Designing an antibody against a Sphingomonas ribbon-helix-helix protein

An arginine at the end of a helix stands out in a site otherwise rich in alanine and leucine. It belongs to our target, a putative DNA-binding ribbon-helix-helix protein from Sphingomonas.

Target sequence: MTLEPPPGGFRGPVKRSITIAGHQTSISLEPVFWQALEAQAAARALPLSALVAAIDHARITKDDSPNLASAIRTWLFVERP

Starting antibody Fv: VH: EVQLVQSGAEVKKPGSSVKVSCKASGGSFSTALNSWVRQAPGQGLEWMGAILPVGDYTNYAQKFQGRVTITADESTSTAYMELSSLRSEDTAVYYCARGDMADVYFLYWGQGTLVTVSS VL: NFMLTQPHSVSESPGKTVTISCTRSSGSISKYYVQWYQQRPGSAPTTVIYENSKRPSGVPDRFSGSIDSSSNSASLTISGLKTEDEADYYCQSTDNIRLTYVFGGGTKLTVL

Here is the predicted structure of the unmutated complex.
Amino acid sequence: MTLEPPPGGFRGPVKRSITIAGHQTSISLEPVFWQALEAQAAARALPLSALVAAIDHARITKDDSPNLASAIRTWLFVERP
Amino acid sequence: EVQLVQSGAEVKKPGSSVKVSCKASGGSFSTALNSWVRQAPGQGLEWMGAILPVGDYTNYAQKFQGRVTITADESTSTAYMELSSLRSEDTAVYYCARGDMADVYFLYWGQGTLVTVSS
Amino acid sequence: NFMLTQPHSVSESPGKTVTISCTRSSGSISKYYVQWYQQRPGSAPTTVIYENSKRPSGVPDRFSGSIDSSSNSASLTISGLKTEDEADYYCQSTDNIRLTYVFGGGTKLTVL
């Protein structure tokens, strides 16, 4: 079995502080996800914090709300071309 | 399905203000980028600005900076556009438009609101 | 800012294929999504293409969108042209520097 690592290799999560709806929120994502999230914000002509706020709001469900980092990774996976 | 219903046509004098409403039904109001686009008679489409309620984010086209104010009321799922210091060249049909969650494209359009500015 | 330039008008016969161009004046066309809107007289616009080449539900597959990086342009192609396709067509794109949305000047499609 042969696996190719992603460009730049496998990297652990990087923590960033983002202001969401007036509150600072700490989010940990692997660099490939930060890059993808920034690309999505750019393609949408939105500040990164505004896109994250929309994902944060949308992830709230009645019974099982994933944490924000998980929601971001899931959303990025579904939105990939 | 998302529907956008706008307030009725208005006749205004130069120097006054107009406030157009856009009530959404269906879909999530707070996570959608709500844009305003106008079209003067015989002319093309012109983006004026947008609001993303959940992000507390507004952005205006430079041409309208200082004259346009876009707001939203999440409790009524209604966006508003107010244009001040009206001139005759502001005569146009004003559309609200949006997509789904933070989308950059406008899948849903209101019916349009004609604003006539005449002395 | 940037501009999106479209031909003022195009015409073609029913059953034929027409292509409407949309050229971006600065920045790469391929870096930002392009949308296409159809507007019939007296009506609000409707979306026929979003995100360069995707069709909303209900839009027939004879509508297609493409990007050409070498000419820095997008194209809307309508095959099997029908008389109900007679309308104004607008392209739209963005940039992330000024966070602005820009429409092309519009193209009047006449079906003869």

Every structure and outcome here is a computed prediction, untested by experiment. Antibody residues are marked HC (heavy chain) or LC (light chain) and numbered sequentially along each chain; unmarked residues are the target's. Each round starts from the best design so far and is compared with it.

1. Q: HC Asp103 forms a salt bridge with Arg44, and LC Thr94 rests on Ala45. What do HC D103F and LC T94V do?
A: Computed binding goes up, and both are kept. HC Phe103 lies against Arg44 and Glu79, while LC Val94 stays on Ala45, joined by LC Tyr101. Nonpolar packing may outweigh the lost salt bridge.

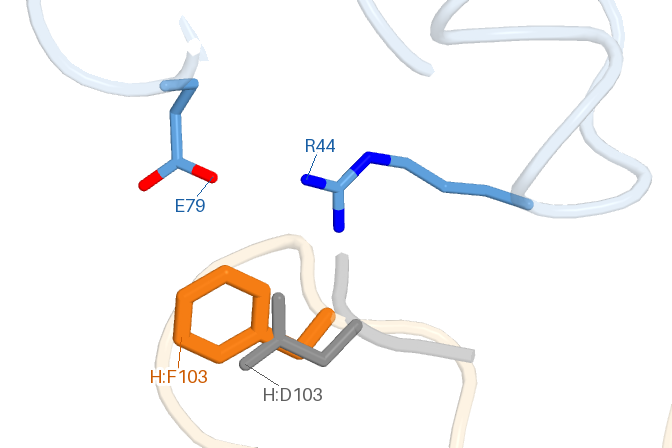
HC D103F, with the old side chain gray, the new one orange, and target residues Arg44 and Glu79 blue. The close-ups each come from a single predicted structure, whose polar contacts are dashed; some don't hold up in repeat predictions, and the text doesn't count them.

2. Q: HC Leu52 touches Ala50, and HC Gly55 grazes Ala53. What follows from HC L52M and HC G55M?
A: Predicted binding is about the same, so neither is kept. HC Met52 adds Ala54, and HC Met55 reaches Ile20, Ser49, Ala50 and Ala53. HC Val54 loses Ala53, however, and ordering flexible methionines may offset the gains.

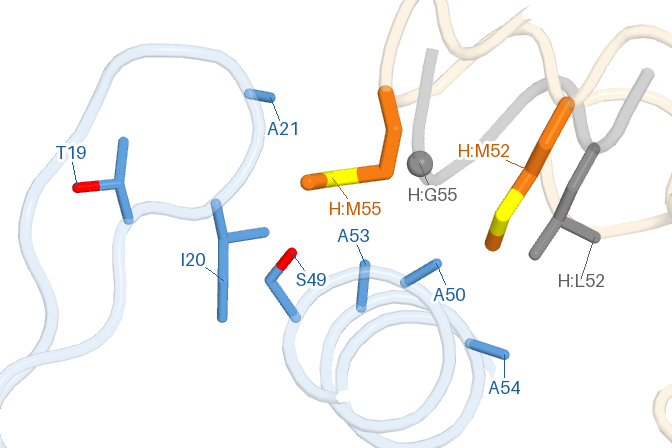
HC G55M and HC L52M with Thr19, Ile20, Ala21, Ser49, Ala50, Ala53 and Ala54.

3. Q: HC Ser30 skims His57, while LC Leu99 covers Ala45 and Pro47. How do HC S30H and LC L99Y fare?
A: Expected affinity hardly moves, and both are set aside. The histidine meets His57 and the tyrosine spans Ala45, Leu46 and Pro47. The rings apparently fit without adding much.

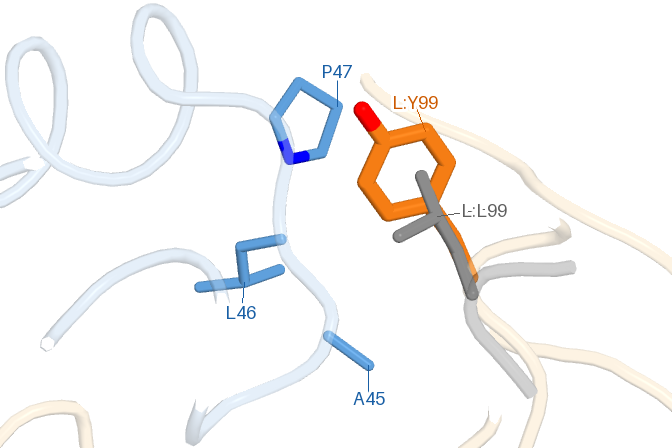
LC L99Y beside Ala45, Leu46 and Pro47.

4. Q: LC Tyr33 hydrogen-bonds to Gln40 and touches Ala43; LC Asp95 just reaches Ala45. What about LC Y33L with LC D95L?
A: The variant is a poorer predicted binder and is dropped. It cannot be placed reliably on the target, so blaming the tyrosine's missing hydrogen bond is only a guess.

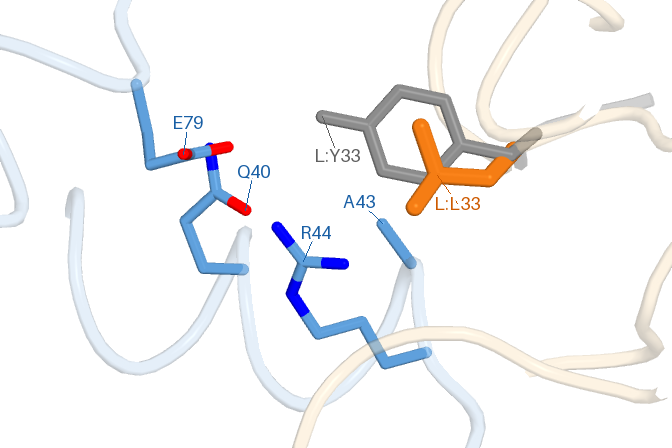
LC Y33L with Gln40, Ala43, Arg44 and Glu79.

5. Q: HC Ser30 still skims His57, and HC Ala102 makes a backbone hydrogen bond to Arg44. What happens with HC S30I and HC A102N?
A: The pair is expected to enhance affinity and carries forward. HC Ile30 settles against His57, while HC Asn102 loses the bond and only brushes Arg44. The isoleucine's packing may help, but histidine also reached His57 in round 3, so contacts do not fully explain this.

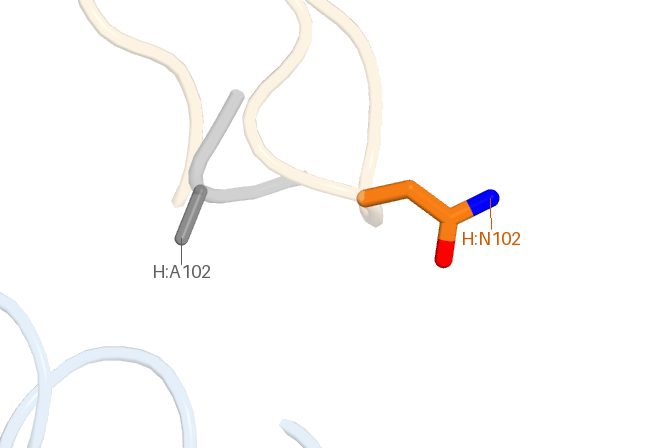
HC A102N, with the old binder laid onto the new pose.

6. Q: HC Met101 now lacks a steady contact, LC Tyr32 touches Ala42, and LC Thr100 grazes Ala45. LC Tyr101 meets Ala45 and hydrogen-bonds to the Arg44 backbone. What comes of HC M101L with LC Y32Q, T100V and Y101F?
A: Together they are predicted to boost binding, and all stay. HC Leu101 makes a backbone hydrogen bond to Arg44 and nestles against Ala54, Ile55 and Trp75. LC Phe101 lies on Arg44 and Ala45, LC Gln32 and LC Val100 remain marginal, and HC Phe103 leaves Arg44, Leu51 and Ala54. The HC loop may be better seated, though no single mutation can be credited.

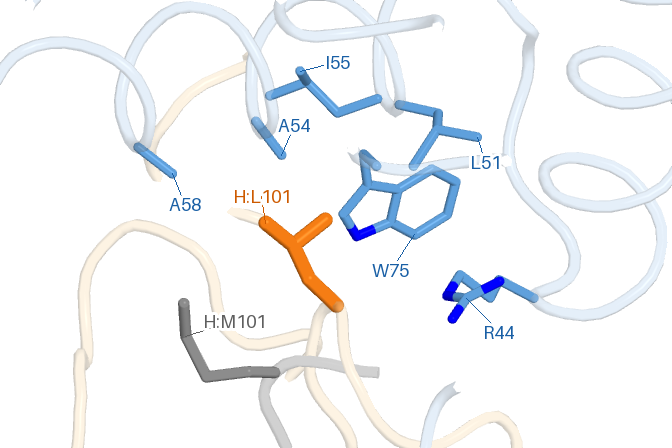
HC M101L with Arg44, Leu51, Ala54, Ile55, Ala58 and Trp75, the old binder overlaid on the new pose.

7. Q: HC Gly55 grazes Ala53, and LC Leu99 spans Ala45, Leu46 and Pro47. Where do HC G55A and LC L99H lead?
A: They give a better predicted binder, and both are retained. HC Ala55 meets Ala50, while LC His99 holds Leu46 and Pro47. A methyl group may add packing without methionine's flexibility, and a flat ring may suit the proline.

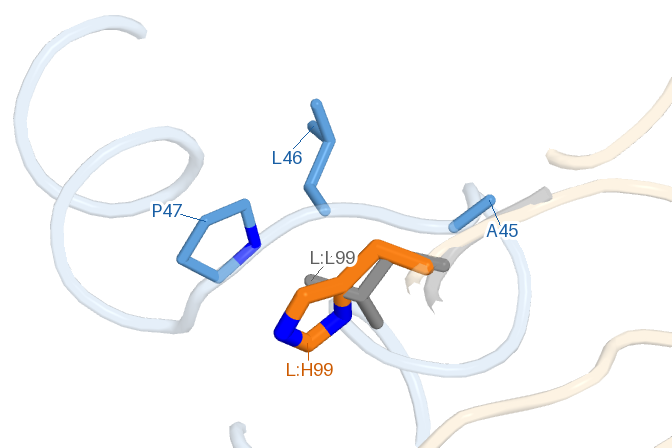
LC L99H beside Ala45, Leu46 and Pro47.

8. Q: HC Phe103 now rests on Pro81, and LC Val100 skims Ala45. What do HC F103L and LC V100I change?
A: Computed binding stays roughly level, and neither is adopted. HC Leu103 only brushes Arg44, but HC Asn102 hydrogen-bonds to Trp75 and HC Tyr105 reaches Ala43 and Arg44. Gains and losses may cancel.

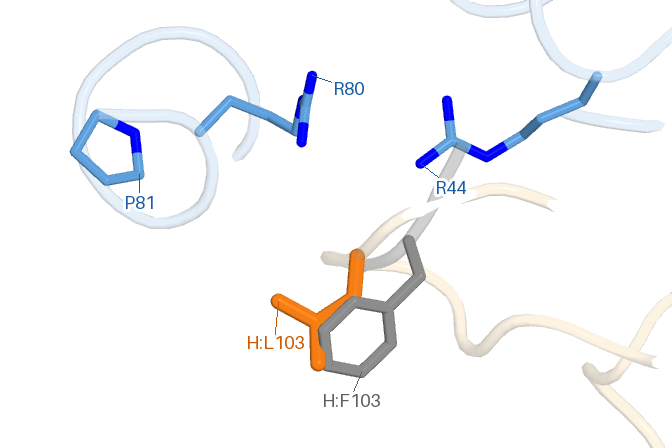
HC F103L with Arg44, Arg80 and Pro81.

9. Q: HC Tyr57 and LC His99 both lie against Leu46 and Pro47. What if we make HC Y57I and LC H99I?
A: This is expected to be a far weaker binder and is discarded. HC Ile57 keeps only Pro47, and LC Ile99 only Leu46. The antibody shifts, and HC Leu101 loses its bond to Arg44. Branched side chains may cover this loop less well than rings.

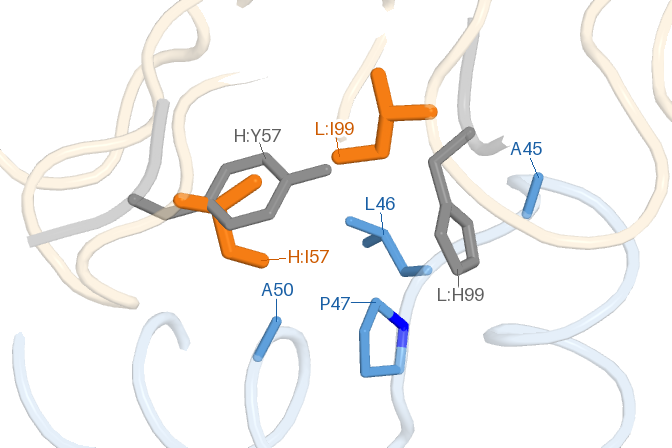
LC H99I and HC Y57I with Ala45, Leu46, Pro47 and Ala50, the old binder overlaid on the new pose.

10. Q: HC Leu52 contacts Leu46 and Ala50, and HC Tyr57 covers Leu46 and Pro47. How about HC L52W with HC Y57L?
A: Computed binding goes down sharply, so neither stays. HC Trp52 touches Leu46 and Ala54, HC Leu57 touches only Pro47, and the shifted pose breaks the bond from HC Leu101 to Arg44. Tryptophan's bulk, the missing tyrosine or both could be responsible.

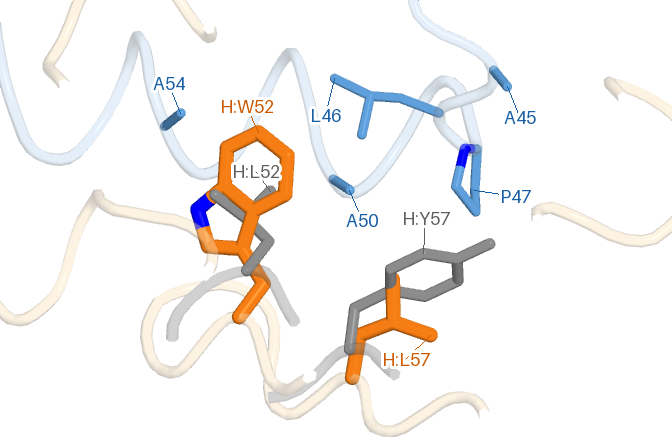
HC L52W and HC Y57L with Ala45, Leu46, Pro47, Ala50 and Ala54.

11. Q: LC Tyr50, a framework residue, rests on Pro81 and hydrogen-bonds to the backbone of Arg80 and Pro81. LC Val94 touches Ala42, Ala43 and Ala45. What do LC Y50H and LC V94D bring?
A: They are expected to reduce affinity and are dropped. The pose moves, LC His50 finds no lasting contact, and LC Asp94 keeps only Ala45. A charge among alanines is probably costly, and histidine may fall short of the target's tail.

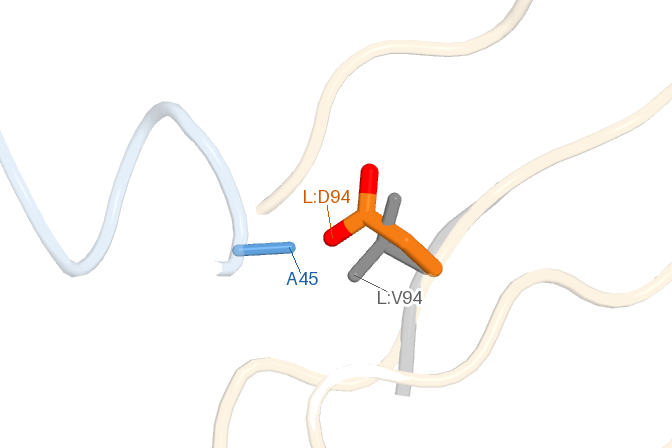
LC V94D beside Ala45, with the old binder laid onto the new pose.

12. Q: HC Leu52 sits on Leu46 and Ala50, while HC Asn102 brushes Arg44, Trp75, Arg80 and Pro81. What is the effect of HC L52R and HC N102D?
A: The pair is predicted to diminish binding greatly and is rejected. No trustworthy structure emerges, though arginine plausibly suits that nonpolar patch poorly.

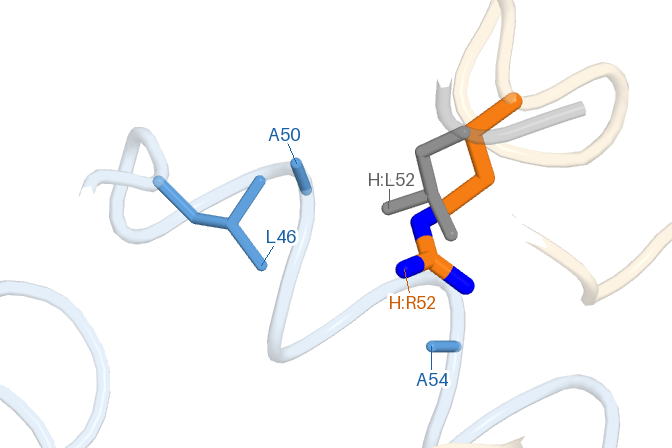
HC L52R with Leu46, Ala50 and Ala54.

13. Q: HC Phe103 and LC Tyr50 both touch Pro81, and the tyrosine hydrogen-bonds to the tail's backbone. What do HC F103Y and LC Y50F do?
A: Predicted affinity is essentially unchanged, and neither is kept. HC Tyr103 stays on Pro81, which LC Phe50 merely grazes. The lost hydrogen bonds seem dispensable, unless the new tyrosine compensates.

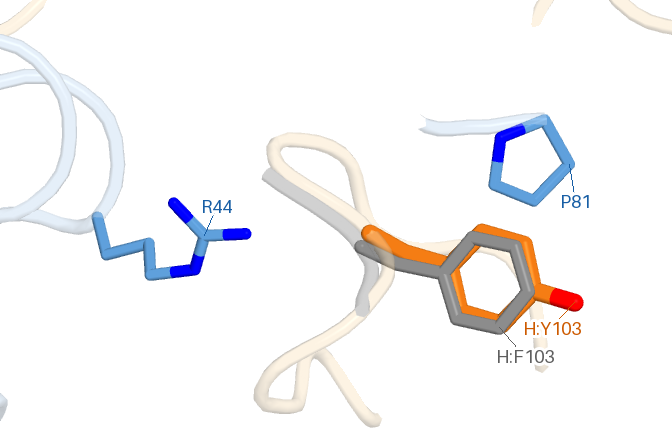
HC F103Y with Arg44 and Pro81.

14. Q: HC Val54 lies on Ala53, Ala54 and His57, and HC Asn102 retains its light contacts with Arg44, Trp75 and the tail. How do HC V54L and HC N102S fare?
A: The result is a much poorer predicted binder and is set aside. HC Leu54 loses Ala53, HC Ser102 only skims Arg44, and HC Thr31 comes off Ala54 and His57. The longer leucine may push its neighbors from the helix.

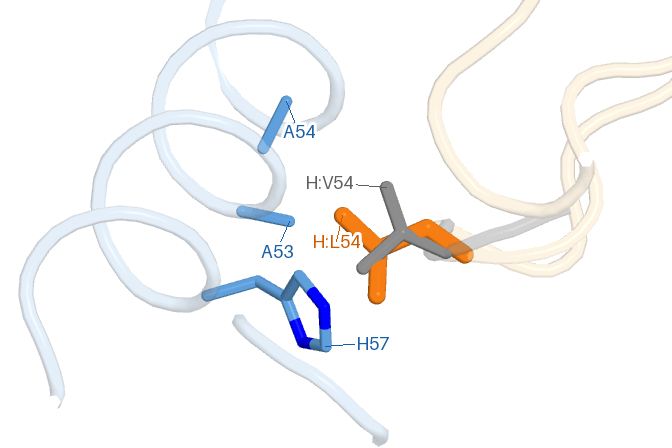
HC V54L beside Ala53, Ala54 and His57.

15. Q: LC Val94 meets Ala42, Ala43 and Ala45, and LC His99 covers Leu46 and Pro47. What follows from LC V94I and LC H99A?
A: Expected affinity falls steeply, and both are discarded. LC Ile94 keeps only Ala45, which LC Ala99 scarcely reaches. Alanine is probably too small to cover the loop, and isoleucine may fit less neatly than valine.

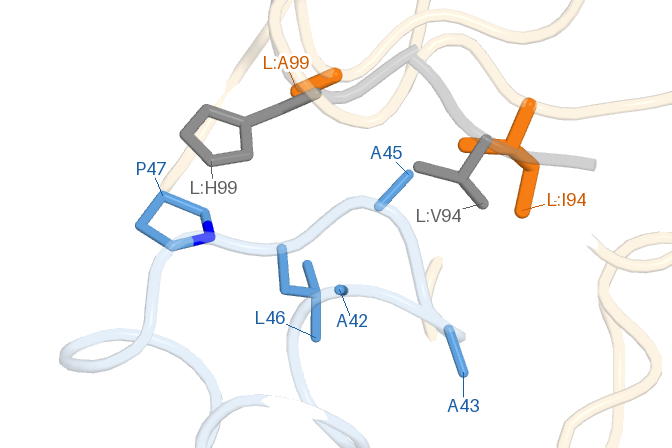
LC V94I and LC H99A with Ala42, Ala43, Ala45, Leu46 and Pro47.

16. Q: HC Leu33 grazes Arg44 and Leu46, while LC His99 lies on Leu46 and Pro47. What about HC L33Y with LC H99I?
A: A far weaker binder is expected, so neither carries forward. HC Tyr33 meets Leu46 and LC Ile99 moves to Ala45, as the antibody shifts and HC Leu101 loses its Arg44 bond. The echo of round 9 casts suspicion on LC H99I, though neither round isolates it.

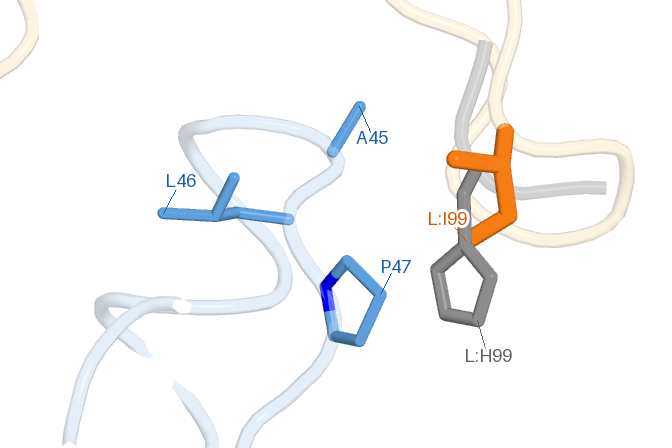
LC H99I beside Ala45, Leu46 and Pro47.

17. Q: HC Leu33 and HC Asn102 make glancing contacts around Arg44, and HC Tyr57 covers Leu46 and Pro47. HC Leu101 hydrogen-bonds to Arg44 and touches Ala54 and Ile55. What comes of HC L33F, Y57E, L101M and N102I?
A: Computed binding goes down a long way, and all are dropped. In a shifted pose, HC Phe33 meets Leu46 and HC Ile102 reaches Leu46, Leu51 and Ala54. HC Glu57 only skims Pro47, and HC Met101 Ala58. The new packing apparently cannot replace what is lost.

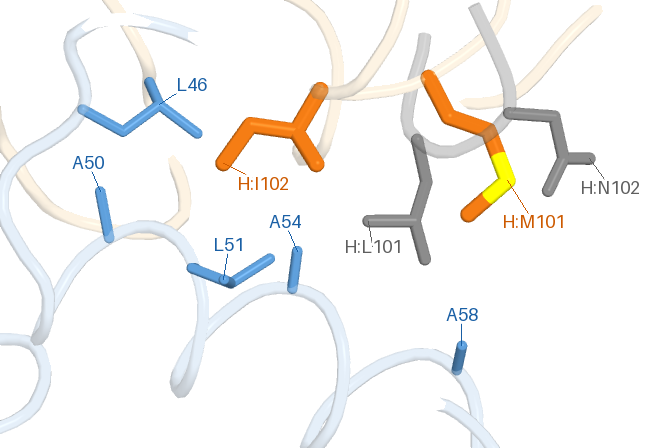
HC L101M and HC N102I with Leu46, Ala50, Leu51, Ala54 and Ala58, the old binder overlaid on the new pose.

18. Q: HC Gly99 has no lasting target contact, and HC Phe103 rests on Pro81. Where do HC G99L and HC F103L lead?
A: They are predicted to boost binding, and both are kept. HC Leu99 brushes Arg44 and HC Leu103 makes a backbone hydrogen bond to it, although HC Thr31 and HC Leu101 leave Ala54. Since HC F103L brought no gain with another partner in round 8, replacing the flexible glycine may help shape the loop.

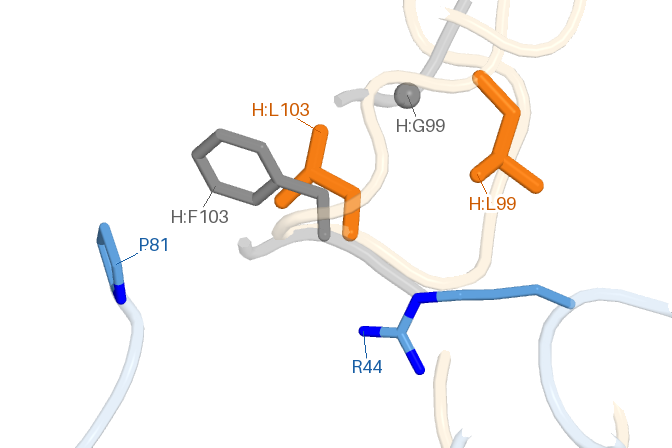
HC F103L and HC G99L with Arg44 and Pro81.

The round 18 design is the best overall, a far better predicted binder than the start, with a confidently modelled interface. It carries HC S30I, G55A, G99L, M101L, A102N and D103L, plus LC Y32Q, T94V, L99H, T100V and Y101F.

Final sequence: VH: EVQLVQSGAEVKKPGSSVKVSCKASGGSFITALNSWVRQAPGQGLEWMGAILPVADYTNYAQKFQGRVTITADESTSTAYMELSSLRSEDTAVYYCARLDLNLVYFLYWGQGTLVTVSS VL: NFMLTQPHSVSESPGKTVTISCTRSSGSISKQYVQWYQQRPGSAPTTVIYENSKRPSGVPDRFSGSIDSSSNSASLTISGLKTEDEADYYCQSVDNIRHVFVFGGGTKLTVL

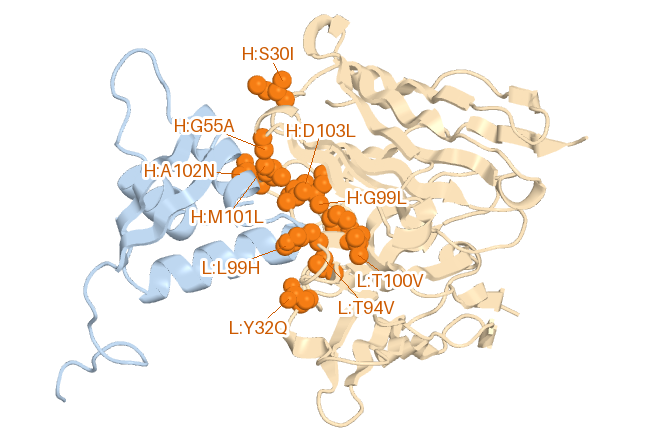
The final complex, with the target pale blue, the binder pale orange and side chains that differ from the start as orange spheres.

What does this target want? Mutations always come in groups here, so preferences at single positions are inferences. At Arg44, the predictions favor backbone hydrogen bonds from HC Leu101 and HC Leu103 and packing from LC Phe101, with no need for the original salt bridge. Over Leu46 and Pro47 they favor the rings of HC Tyr57 and LC His99, though leucine or tyrosine also serves at the latter position. Ala43 and Ala45 suit LC Tyr33 and the compact LC Val94. Along the helix from Ala50 to His57, the preference is for modest nonpolar side chains: HC Ile30, Leu52, Val54 and Ala55.

The predictions disfavor designs with a charge at HC 52, HC 57 or LC 94, added bulk at HC 33 or HC 54, or tryptophan at HC 52. They also disfavor those that lose HC Tyr57 or put isoleucine or alanine at LC 99. Above all, they favor a close, largely nonpolar fit that keeps the HC backbone against Arg44.